Student: The target is the probable L-asparaginase (ansA) of Deinococcus radiodurans: MPASLPRLALIHTGGTIASRPSPDGRGLTPQTPPALPGLEGVQVSEHQPFNLPSPHVTPAHMQQLAHLIEQLAGGHDAVVVTHGTDTLEETAFFLHLCLPAGLPVVLTGSMRHAEEVSWDGPGNLLDAAQVALCPQTAGRGPLVVFGGDIFDARTVTKVHTSAVDAFGGYPGPIGRIDRTAAGPQVHYFARPEPRPTFRPVTLERRVEILYAYAGWQGEGYAGALERADGLVIAALGTGNLPPELLPLIAATDKPVVLATRTHAGPILPVYGYAGGGATLVEAGAIPASFLNAHKARLLLLVLLNLGASREDIRRVFTQGVF

The starting design is an 80-residue minibinder: SKVTIELRVDSPEEARKILWEIFELALKYGAEVEFYIENGKVTFTIEVNDPEEAERIAEEIKKLAEELGLKVEVEVREKE

How does it sit on the target?

Tutor: It has no reliably predicted position there. All the structures and binding outcomes we discuss are computed, not measured.

Student: Is the K17D+Y36W variant predicted to be the better binder?

Tutor: No, it is predicted to be equally poor. Reversing a charge in the binder's first helix and enlarging an aromatic on its second strand leave its placement uncertain.

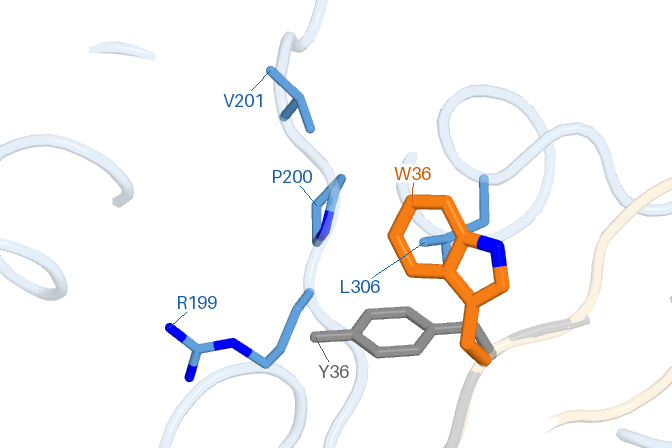
Y36W near target R199, P200, V201 and L306, with the old binder overlaid on the new pose, the old side chain gray, the new one orange and target residues blue. Here and below, any dashes link polar atoms that lie close in one sampled model; the discussion ignores those that don't recur across predictions.

Student: What happens to binding with E6T?

Tutor: It likely stays just as poor. Threonine generally suits strands, but putting it in the binder's first strand yields no dependable pose.

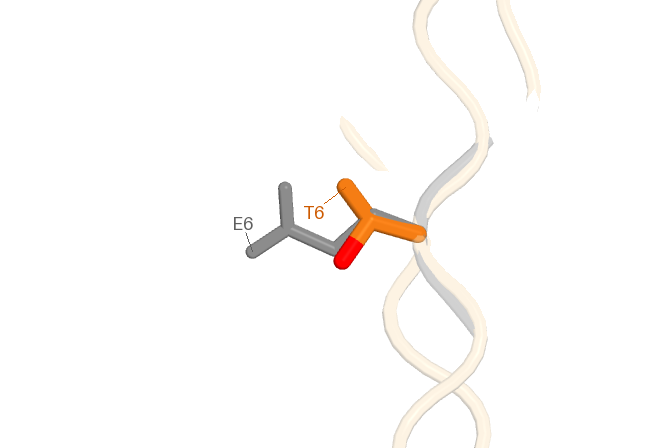
E6T, with no target residue close enough to draw.

Student: I'm worried L7F+L27W might hurt binding. Should I be?

Tutor: No, predicted binding is as poor as before. The first strand and first helix each gain an aromatic, yet the binder finds no definite site.

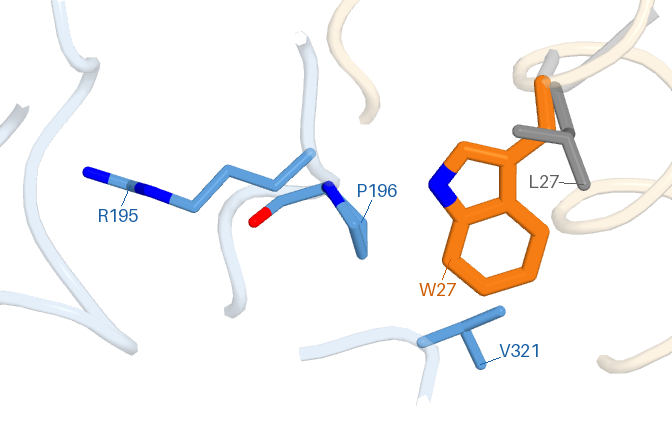
L27W with target R195, P196 and V321.

Student: Does L27W alone gain or lose affinity?

Tutor: Neither, by prediction. Tryptophan offers more surface than leucine, but that alone doesn't settle the helix onto the target.

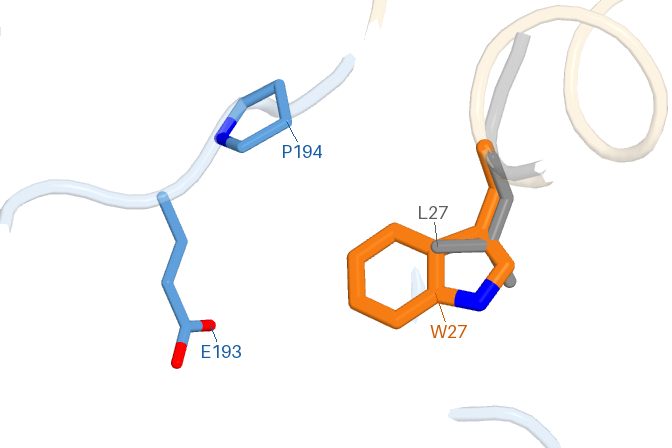
L27W with target E193 and P194.

Student: True or false: with F23I+F35W, the binder binds less well than the starting design.

Tutor: False; it is expected to do equally poorly. A smaller side chain in the first helix and a larger one on the second strand give no trustworthy contacts, so we keep the starting design.

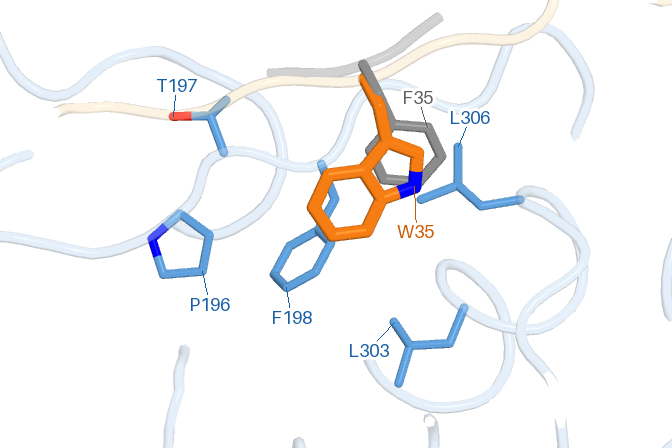
F35W with target P196, T197, F198, L303 and L306.

Student: Tell me whether F23I+E24F+L27W affects binding.

Tutor: It seems to: predicted binding improves greatly, making this the best design so far. The first helix, which carries all three mutations, now has a defined seat. I23 rests against target P196 and F198. F24 meets target D312, R315, V316 and V321, while W27 covers target R195, P196, G320 and V321.

Together they plausibly form a hydrophobic face matching the target's prolines, valines and phenylalanine. Removing the glutamate may also avoid repulsion from target D312. No single mutation can take the credit, though: L27W is insufficient alone, F23I doesn't help alongside F35W, and E24F isn't seen separately.

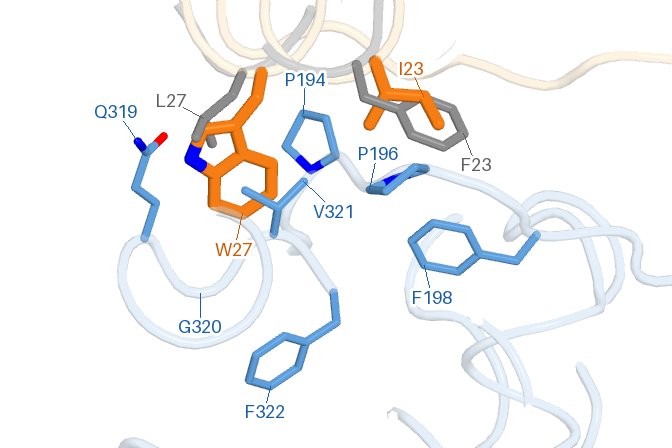
L27W and F23I with target P194, P196, F198 and Q319 through F322.

Student: Is W20N+F24L+W27S predicted to improve on that design?

Tutor: No, it is predicted to be far worse. Beforehand, binder W20 lies against target F198, L303, L306, A308 and D312, a largely hydrophobic patch. With all three helix aromatics replaced by smaller residues, two of them polar, the binder no longer has a clear position. The rings probably anchor it as a group, so they stay.

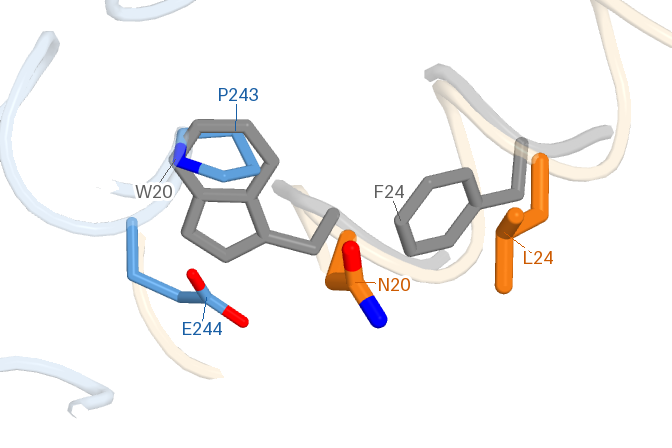
W20N and F24L with target P243 and E244.

Student: What happens to binding with V42I+E47R?

Tutor: It likely stays put, and neither mutation is kept. Both lie on the third strand, with no lasting target contact before or after. Elsewhere, binder F35 loses its backbone hydrogen bond to target R199, without evident cost.

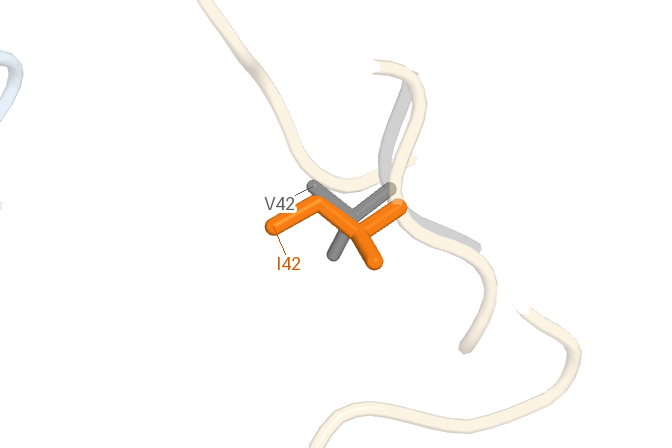
V42I, with no target residue near enough to show.

Student: Should I worry that W27Y+E38R might damage binding?

Tutor: Yes, binding is predicted to worsen, so this candidate is dropped. Y27 still touches target V321 and forms a hydrogen bond to the backbone of target Q319, but gives up tryptophan's contacts with R195, P196 and G320. That lost coverage is the likely cause, although E38R, on the second strand, could contribute even though neither residue there consistently meets the target.

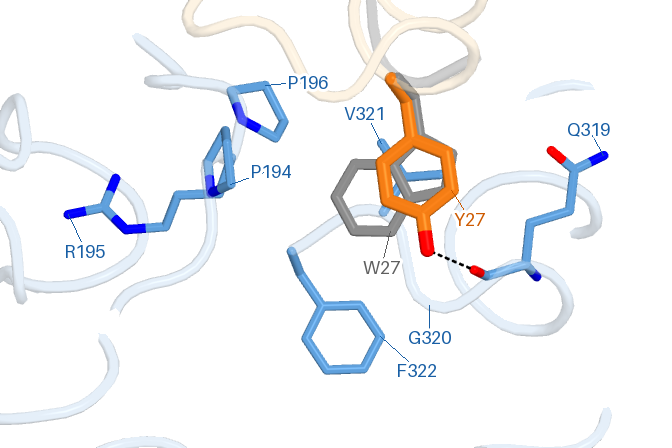
W27Y with target P194 through P196 and Q319 through F322.

Student: Explain whether L7F gains or loses affinity compared with the best design so far.

Tutor: It gains predicted affinity and is carried forward. Neither leucine nor phenylalanine at this first-strand position keeps contact with the target, so the contacts don't explain it. Perhaps the ring adjusts the binder's own packing in a way that matters only once an interface exists, which would fit L7F+L27W bringing no gain earlier.

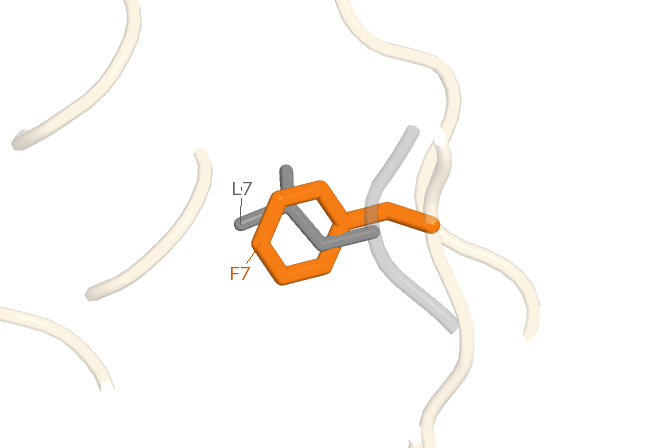
L7F, with no target residue within drawing range.

Student: True or false: adding V42I alone weakens binding.

Tutor: False; it is modelled to bind about as well, and isn't kept. The slightly larger side chain still doesn't engage the target. Elsewhere, binder R16 and E34 pick up contacts with target G307 and P100, respectively, and binder Y36 hydrogen-bonds to target R199. Meanwhile binder W20 loses target L306, and binder F35 loses its backbone bond to R199. These shifts may offset each other.

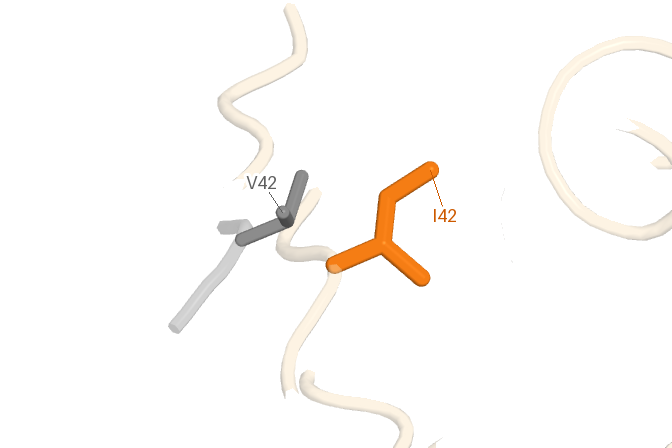
V42I, with no target residue close enough to appear.

Student: Does G30N+E47R+E73T affect binding?

Tutor: It seems to: predicted binding improves slightly, and all three mutations join the best design so far. In a binder loop, G30 only grazes target P194, whereas N30 has a side chain to lay against it. Binder positions 47, on the third strand, and 73, in a loop, make no persistent target contact either way. The added packing could explain the small gain, but this candidate doesn't isolate it.

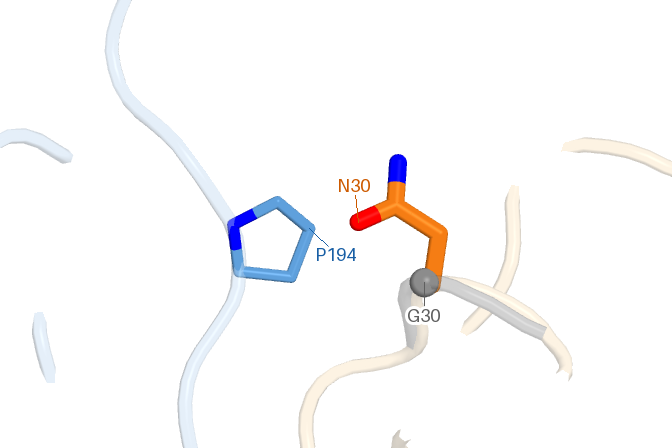
G30N with target P194.

Student: Is the W27Q variant predicted to be the better binder?

Tutor: No, it is predicted to be worse, so tryptophan stays. Glutamine keeps target V321 and hydrogen-bonds to the backbone of target Q319, but loses P196 and G320. Binder F24 also loses touch with target D312. As with tyrosine, a hydrogen bond apparently can't replace a broad ring spanning two target loops.

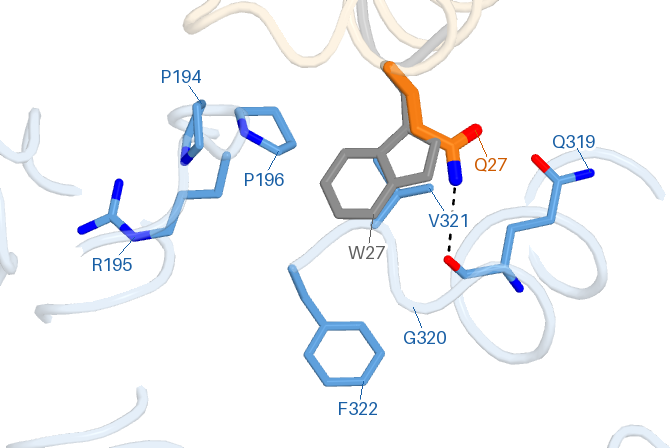
W27Q with target P194 through P196 and Q319 through F322.

Student: What happens to binding with I23Y?

Tutor: It likely stays about the same, so isoleucine remains. Tyrosine preserves the helix's contacts with target P196 and F198 and adds a hydrogen bond to the backbone of target T197. Binder W27 gains one to the backbone of target Q319, and binder Y36 both touches and hydrogen-bonds to target R199. Polar groups must shed water to pair up, which may be why the extra bonds bring no clear benefit.

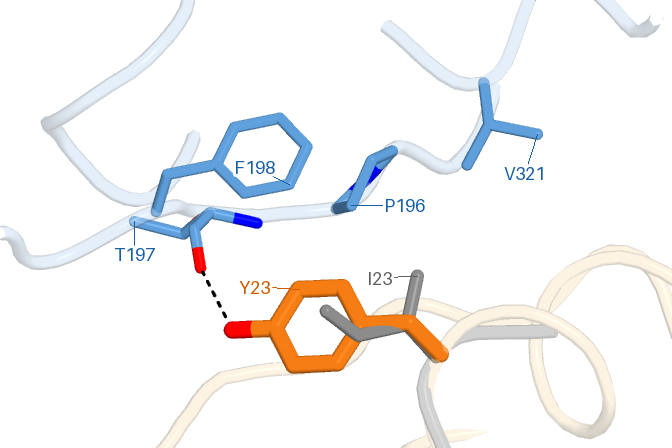
I23Y with target P196, T197, F198 and V321.

Student: Which design comes out best overall?

Tutor: The one carrying L7F+F23I+E24F+L27W+G30N+E47R+E73T. It is predicted to bind far better than the start, with moderate confidence in its interface. Its sequence is: SKVTIEFRVDSPEEARKILWEIIFLAWKYNAEVEFYIENGKVTFTIRVNDPEEAERIAEEIKKLAEELGLKVTVEVREKE

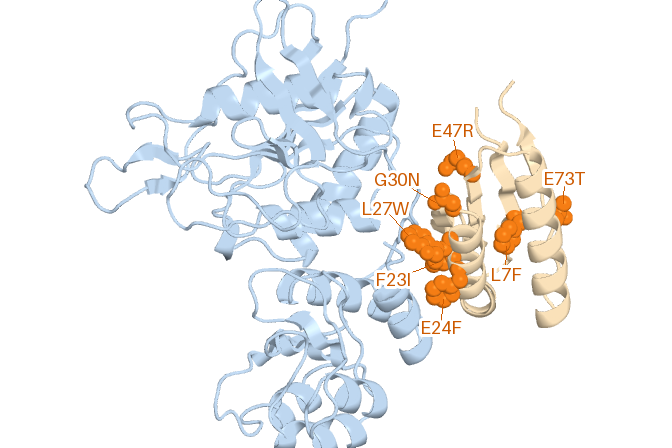
The whole final complex, with the target pale blue, the binder pale orange and side chains that differ from the start as orange spheres.

Student: So what does this target want from a binder?

Tutor: The predictions favor a broad hydrophobic face on the binder's first helix. That means tryptophan at 20 against target F198, L303 and L306, phenylalanine at 24 against target R315, V316 and V321, and tryptophan at 27 bridging target P196, G320 and V321. At binder position 23, either isoleucine or tyrosine serves against target P196 and F198.

The second strand supplies a more polar edge in the model, though its contribution isn't isolated. Binder V33 touches target P196 and pairs backbone to backbone with T197. Binder E34 forms a salt bridge with target R199, while binder F35 makes a backbone hydrogen bond to that arginine and lies against target F198 and L306. Binder N30 and E32 meet target P194, and away from the interface, phenylalanine is favored at binder position 7.

The predictions argue against shrinking the helix aromatics together, trading W27's coverage for a polar contact, or assuming that more hydrogen bonds mean tighter binding.